Researcher: The target is a DUF3303 domain-containing protein from Candidatus Lokiarchaeota.

Target sequence: MIFITTQWTPYNKVDEWFKIFQEVKGKIPSIVKKWQTFALPDENRGIKGYNIIMVEKGNADEALIEIGKLFAPFWKIEGFAMKIETALSMRDAVKVSGKSL

Starting minibinder: GLEELKKELEKLVEDFAKENGIDESIFTIKVIPLGKKPTEFILIVDIDVENLSSEKKSKAIDLSFEAMAKVMRYVAEQ

The predicted pose of the binder on its target:
């Protein structure tokens, strides 16, 4: 199962962001297999970040809740925005479609 | 500039891995320029935690947030 988080943090909220990170430090779910982070400045909204989070199969409901809990403290930041999406692996997309690659 | 940010992030990985007893090889960090301006880039942090204990998985992923903090401060200073 793949989760994609997208978040925006205002440029003038970096210190607040870091303080909140200290509160959530060390609380990442053990069901995570891989974590990728991408970041780039977004002139309209601040720093745009993506996390691509691979979790073990059979843990999707638990993973969504734990990822939500991890990021929820950051919602206090004025101007912070985020979304959480799910994606299929290419292998699982083939199973759903019934097609061969 | 971005070369200085790269060096800071490389040192972050080295220090973080050492401090937490984690093999540095699970981390890959890249800063890719997208243009001439010092704010035109992409940060990439890749962390392979599959073979770590639950405690060390959580600690290893903290590096992603530490790297984000450095990038945010860098951009704010430009």
């Amino acid at each position: 199962m793949i989760f994609i988080t997208t978040q925006w943090t205002p440029y003038n909220k970096v210190d607040e962001w870091f303080k909140i990170f200290q509160e959530v430090k060390g609380k990442i779910p053990s069901i995570v297999k891989k974590w990728q982070t991408f970041a780039l400045p977004d002139e309209n909204r601040g720093i745009k970040g993506y996390n691509i989070i691979m979790v073990e199969k059979g843990n999707a409901d638990e993973a969504l809740i734990e990822i939500g809990k991890l990021f929820a403290p950051f919602w206090k930041i004025e101007g912070f925005a985020m979304k959480i999406e799910t994606a299929l692996s290419m292998r699982d997309a083939v199973k759903v479609s019934g097609k061969s690659l | 500039g971005l070369e200085e940010l790269k060096k800071e992030l490389e040192k972050l990985v080295e220090d973080f891995a050492k401090e937490n007893g984690i093999d540095e090889s699970i981390f890959t960090i890249k800063v890719i320029p997208l243009g001439k301006k010092p704010t035109e880039f992409i940060l990439i942090v890749d962390i392979d935690v599959e073979n770590l204990s639950s405690e060390k998985k959580s600690k290893a992923i903290d590096l992603s947030f530490e790297a984000m903090a450095k990038v945010m401060r860098y951009v704010a200073e430009q």

Modeller: Every structure and outcome here comes from prediction, and none from measurement.

Researcher: The first mutant is I44S+V49R. Binder strand residue Ile44 rests on target Phe38, while loop residue Val49 contacts target Val32 and Lys33. What happens?

Modeller: Computed binding goes down sharply. Ser44 still meets Phe38, and Arg49 hydrogen-bonds to the target backbone at Pro29, Ser30 and Val32, but binder Glu50, Lys57 and Ser58 lose hydrogen bonds. Arginine may disturb its neighbours, or serine may cover the ring poorly.

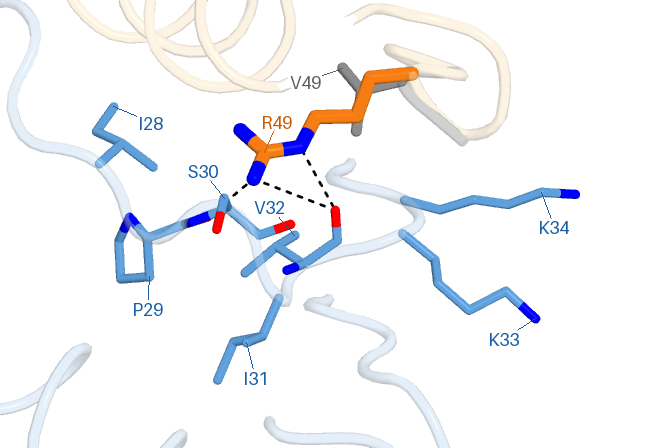
V49R, with the old side chain gray, the new one orange, and target residues including Pro29, Ser30 and Val32 blue. Here and below, any dashes link polar atoms that lie close in one sampled model; a bond that most other predictions lack is treated as absent in the text.

Researcher: And V45W+S58I? Binder Val45 pairs with the backbone of target Thr37. Ser58, in the binder's second helix, hydrogen-bonds to the target backbone from Gly26 to Ile28.

Modeller: The pair is predicted to be very damaging. Trp45 keeps the pairing, but Ile58 has no hydroxyl for those loop bonds. Either that loss or tryptophan's bulk could be responsible.

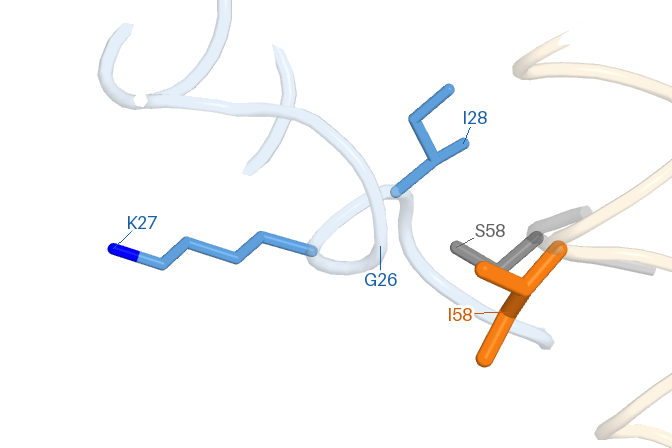
S58I beside target Gly26, Lys27 and Ile28.

Researcher: What about F41L+F65Y? Binder Phe41 lies against target Pro41, and helix residue Phe65 sits among target Trp17, Phe21, Ile28, Trp35, Leu70, Phe71 and Phe74.

Modeller: Predicted affinity falls steeply. Leu41 only grazes the target, and Tyr65 retains just Trp17, Phe21 and Trp35. A hydroxyl probably suits this oily pocket poorly, though the substitutions aren't separated.

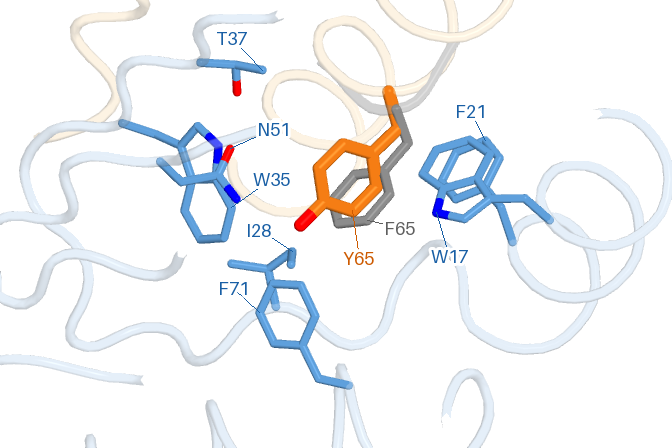
F65Y among target Trp17, Phe21 and Trp35.

Researcher: I47V shortens a binder strand residue paired with target Trp35. Does that matter?

Modeller: Predicted binding is essentially unchanged, and the starting design remains the parent. Valine keeps the backbone hydrogen bond, which likely matters more than the missing carbon.

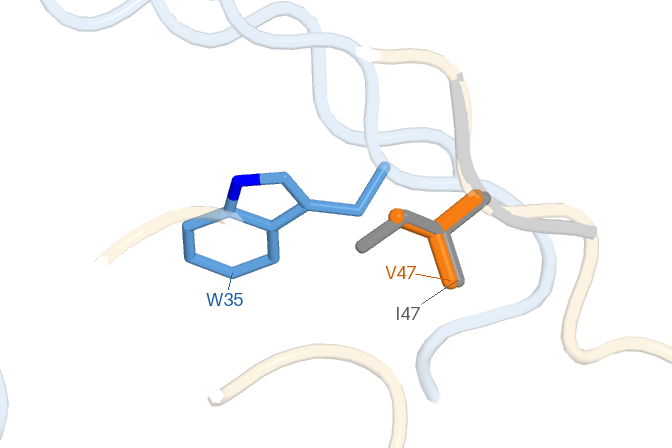
I47V next to target Trp35.

Researcher: E66T replaces a binder glutamate that touches target Phe21 and forms a salt bridge with target Lys25.

Modeller: It is predicted to be tolerated, but isn't kept. Threonine loses the bridge and most of the Phe21 contact, suggesting that neither contributes much.

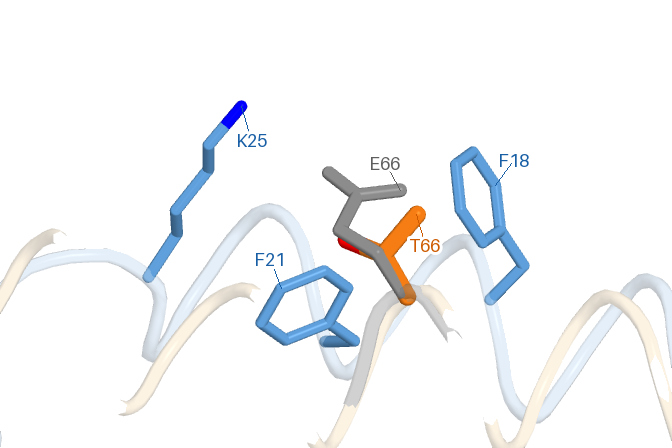
E66T near target Phe21 and Lys25.

Researcher: How does S58E+R73V fare? It changes the binder's loop-binding serine and Arg73, which lies on target Val14 and Phe18.

Modeller: Predicted binding is reduced. Glu58 loses the loop hydrogen bonds, and Val73 merely brushes Val14. Either loss could explain it.

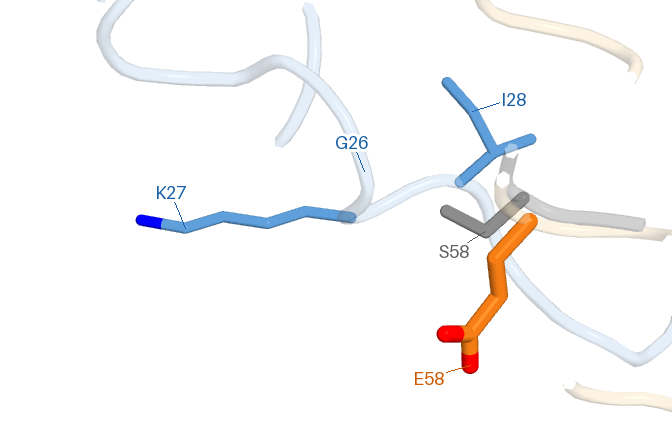
S58E facing target Gly26, Lys27 and Ile28.

Researcher: What does I44V do, at the binder position resting on target Phe38?

Modeller: Predicted affinity rises, and this mutant becomes the parent. Valine rests on the same ring, so the contacts don't explain the gain.

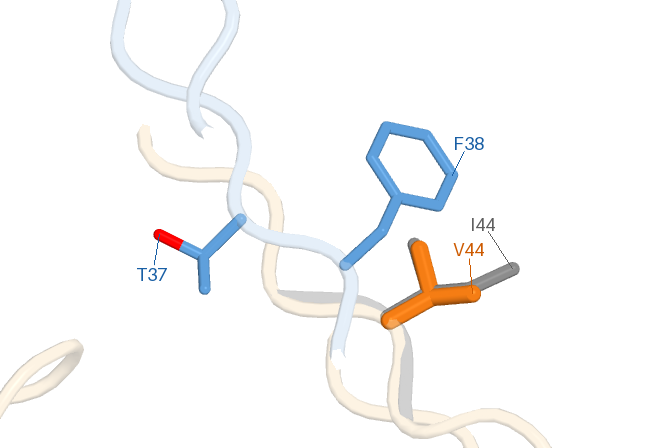
I44V beside target Thr37 and Phe38.

Researcher: Next is I61A+M68Y, in the binder's second helix. Ile61 contacts target Ile28, Val32 and Trp35, while Met68 contacts target Trp17 and Ala39.

Modeller: Computed binding goes down drastically, and the binder can't be placed reliably. With no trustworthy contacts, a cavity at 61 or crowding at 68 is only a guess.

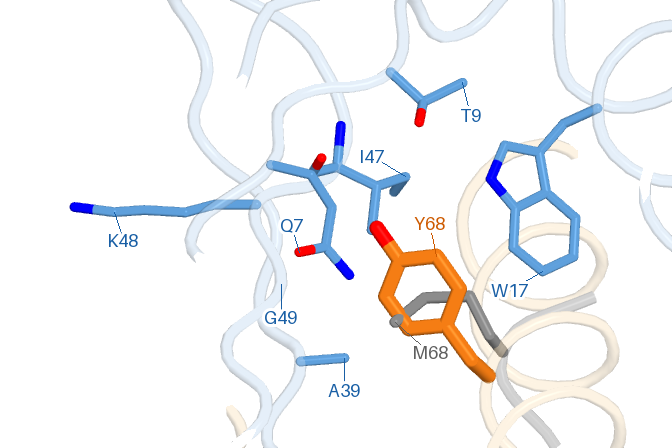
M68Y with target Trp17, Ala39 and Gly49.

Researcher: And I42M+S58E? Binder strand residue Ile42 leans on target Leu40, and Ser58 holds the target loop around Gly26.

Modeller: Predicted affinity falls. Both new side chains make only glancing contact. Glu58 again gives up the loop bonds, making it a likely culprit, although it never appears alone.

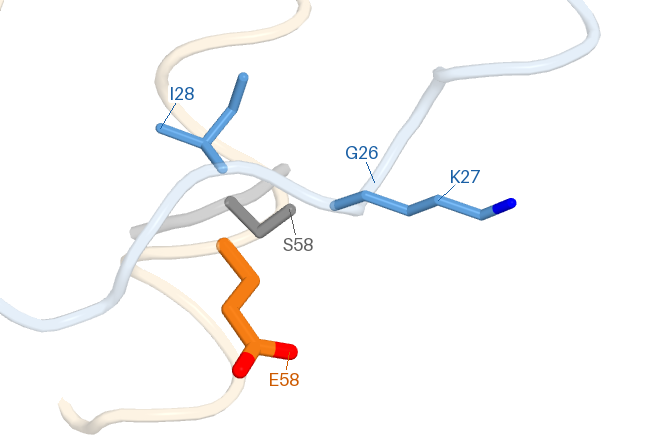
S58E alongside target Gly26, Lys27 and Ile28.

Researcher: F41I+A69Y changes binder Phe41, on target Pro41, and Ala69, on target Trp17 and Phe18. What follows?

Modeller: Predicted binding is improved, and both substitutions join the parent. Ile41 hardly reaches the target, whereas Tyr69 keeps alanine's partners and adds target Val14. The ring plausibly covers more hydrophobic surface, but the credit belongs to the pair.

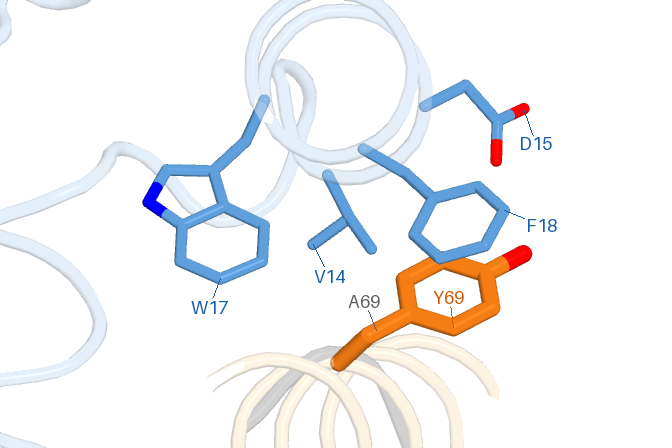
A69Y against target Val14, Trp17 and Phe18.

Researcher: What about I47Y+M68Y? Binder Ile47 pairs with target Trp35, and Met68 sits against target Trp17 and Ala39.

Modeller: Predicted binding is greatly reduced. Tyr47 touches Trp35 but loses the backbone hydrogen bond. Tyr68 adds contacts with the target's Ile47 and Gly49, including a hydrogen bond to the latter. Fitting these rings may strain the strand pairing, despite the added contacts.

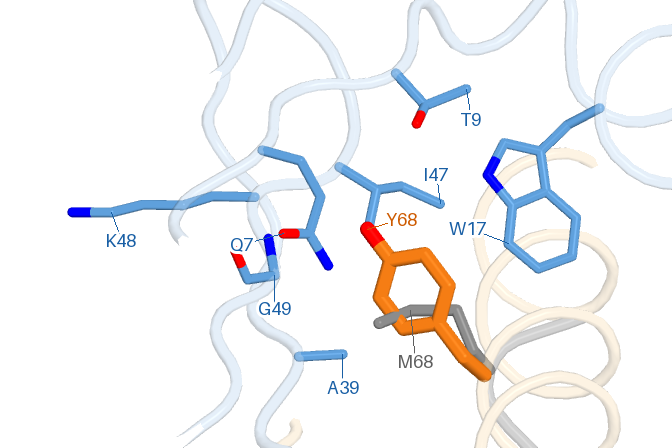
M68Y among target Trp17, Ala39, Ile47 and Gly49.

Researcher: M68V+A76V changes that same methionine and binder Ala76, which only skims target Tyr11 and Val14.

Modeller: This combination is predicted to be advantageous and is carried forward. Val68 retains Trp17 and Ala39, while Val76 settles against Tyr11 and Val14. Binder Tyr69 trades its Val14 contact for a hydrogen bond to target Asp15. Filling space at 76 may help, though neither valine is isolated.

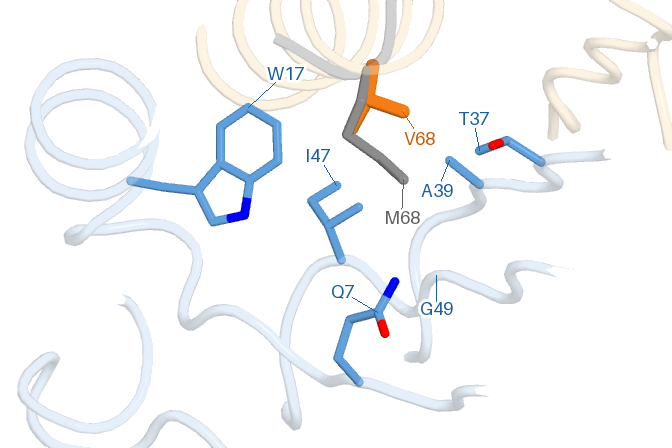
M68V near target Trp17 and Ala39.

Researcher: How about D48R+F65L? Binder Asp48 scarcely meets target Lys33, while Phe65 fills the aromatic pocket.

Modeller: Computed binding goes down. Arg48 finds no lasting partner, and Leu65 loses target Trp35, Phe71 and Phe74. Leucine probably underfills the pocket, although arginine may contribute.

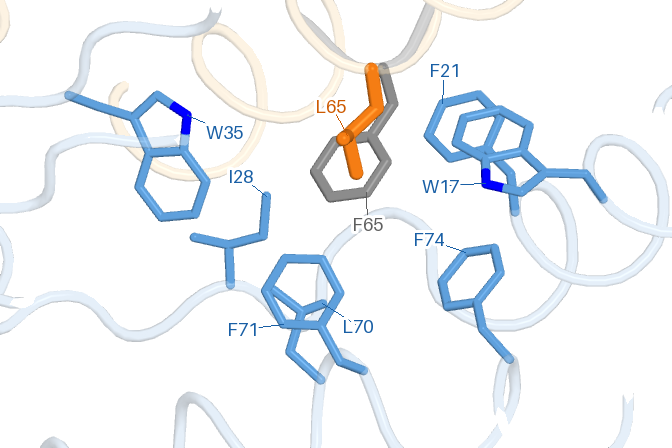
F65L among target Trp17, Phe21, Trp35 and Phe71.

Researcher: V44L+S64W alters binder Val44, on target Phe38, and helix residue Ser64, which hydrogen-bonds to target Thr37.

Modeller: There is a large fall in predicted affinity. Leu44 adds target Gln36, and Trp64 reaches target Trp17 while still bonding to Thr37. However, binder Lys57 and Ser58 lose loop contacts, so the extra bulk may displace the helix.

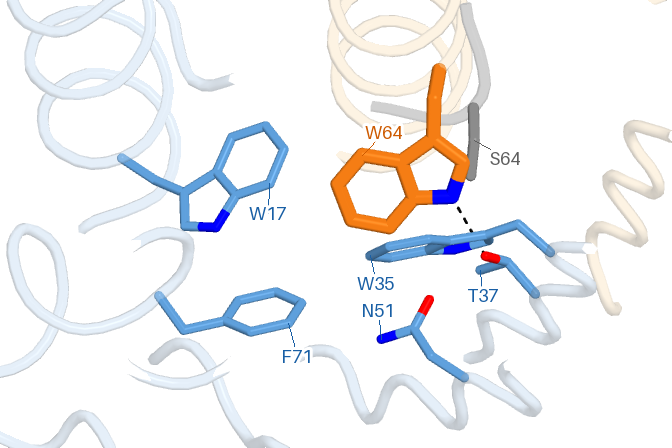
S64W beside target Trp17, Trp35 and Thr37.

Researcher: And F65I alone? The parent's Phe65 touches target Trp17, Phe21, Trp35, Phe71 and Phe74.

Modeller: It is predicted to be damaging. Isoleucine retains only Trp17 and Phe21. Being hydrophobic is apparently insufficient without the ring's reach and shape.

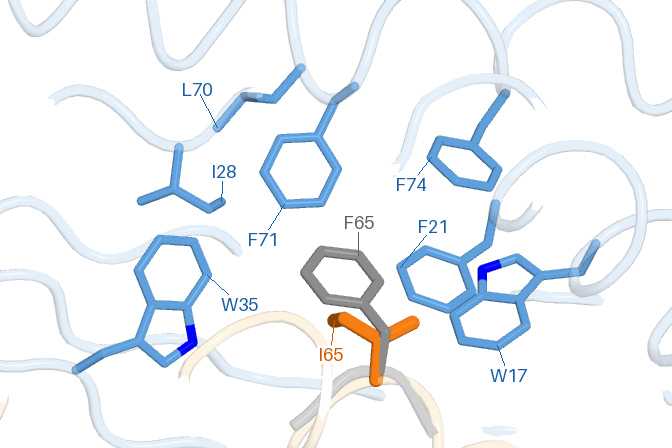
F65I among target Trp17, Phe21, Phe71 and Phe74.

Researcher: A17S+E66Q changes binder Ala17, in the first helix with no stable target contact, and Glu66, the partner of target Lys25.

Modeller: Computed binding stays about level, and the parent stands. Ser17 remains unengaged, while Gln66 touches target Phe21 without the salt bridge, which again looks dispensable.

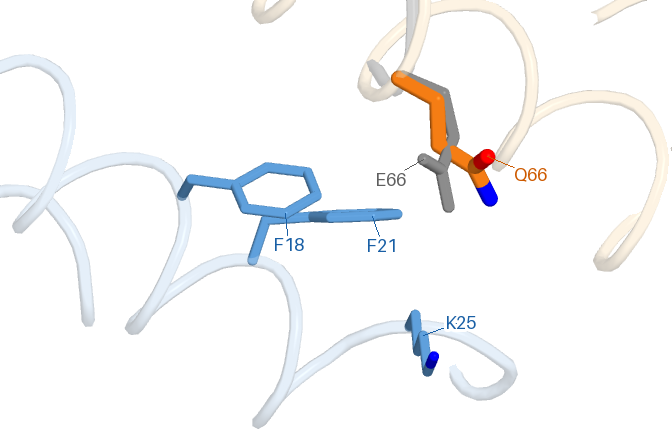
E66Q near target Phe21 and Lys25.

Researcher: What of D62L+V75Y? Binder Asp62 contacts target Phe21 and Lys25 and hydrogen-bonds to the Gly26 backbone. Binder Val75 nestles against target Tyr11, Pro41 and Ile47.

Modeller: Predicted binding is reduced. Leu62 keeps only Phe21, and binder Ser58 also lets go of Gly26. Tyr75 gains target Leu40 and a hydrogen bond to target Ala39, but leaves Tyr11. The looser hold on the loop may outweigh those gains.

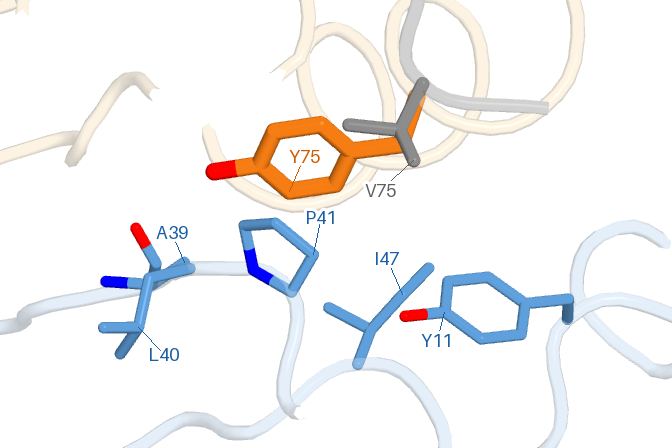
V75Y beside target Tyr11, Ala39, Leu40 and Pro41.

Researcher: I61V trims the binder side chain touching target Ile28, Val32 and Trp35. What is the effect?

Modeller: It is predicted to be tolerated, without replacing the parent. Valine loses Val32 but keeps Ile28 and Trp35, which seems sufficient.

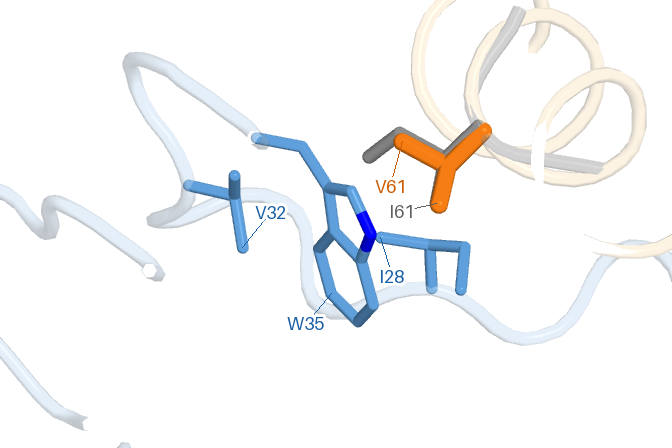
I61V against target Ile28, Val32 and Trp35.

Researcher: Which design is best overall?

Modeller: The one carrying F41I+I44V+M68V+A69Y+A76V. Its predicted binding is greatly improved over the start, and its interface is confidently modelled.

Final sequence: GLEELKKELEKLVEDFAKENGIDESIFTIKVIPLGKKPTEIILVVDIDVENLSSEKKSKAIDLSFEAVYKVMRYVVEQ

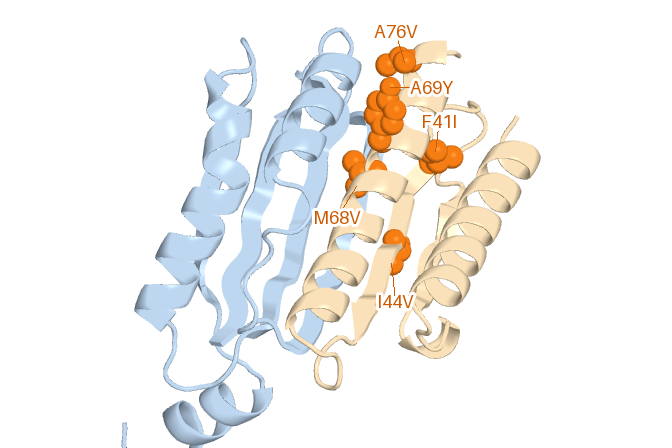
The final complex, with the target pale blue, the binder pale orange and side chains that differ from the start as orange spheres.

Researcher: So what does this target want from a binder?

Modeller: The predictions favor a strand whose backbone at binder positions 43, 45 and 47 pairs with target Ala39, Thr37 and Trp35, with valine at 44 over target Phe38. On the binder helix, they favor phenylalanine at 65 in the aromatic pocket, isoleucine or valine at 61, and polar Lys57, Ser58 and Asp62 bonding to the target's loop backbone. Further along, binder Val68, Tyr69, Met72, Val75 and Val76 cover the hydrophobic surface around target Tyr11, Val14 and Trp17. The charge at binder position 66 appears optional.

The predictions disfavor replacing binder Phe65. On the less certain evidence of paired substitutions, they also argue against losing Ser58 or placing large aromatics at binder positions 45, 47, 64 and 68.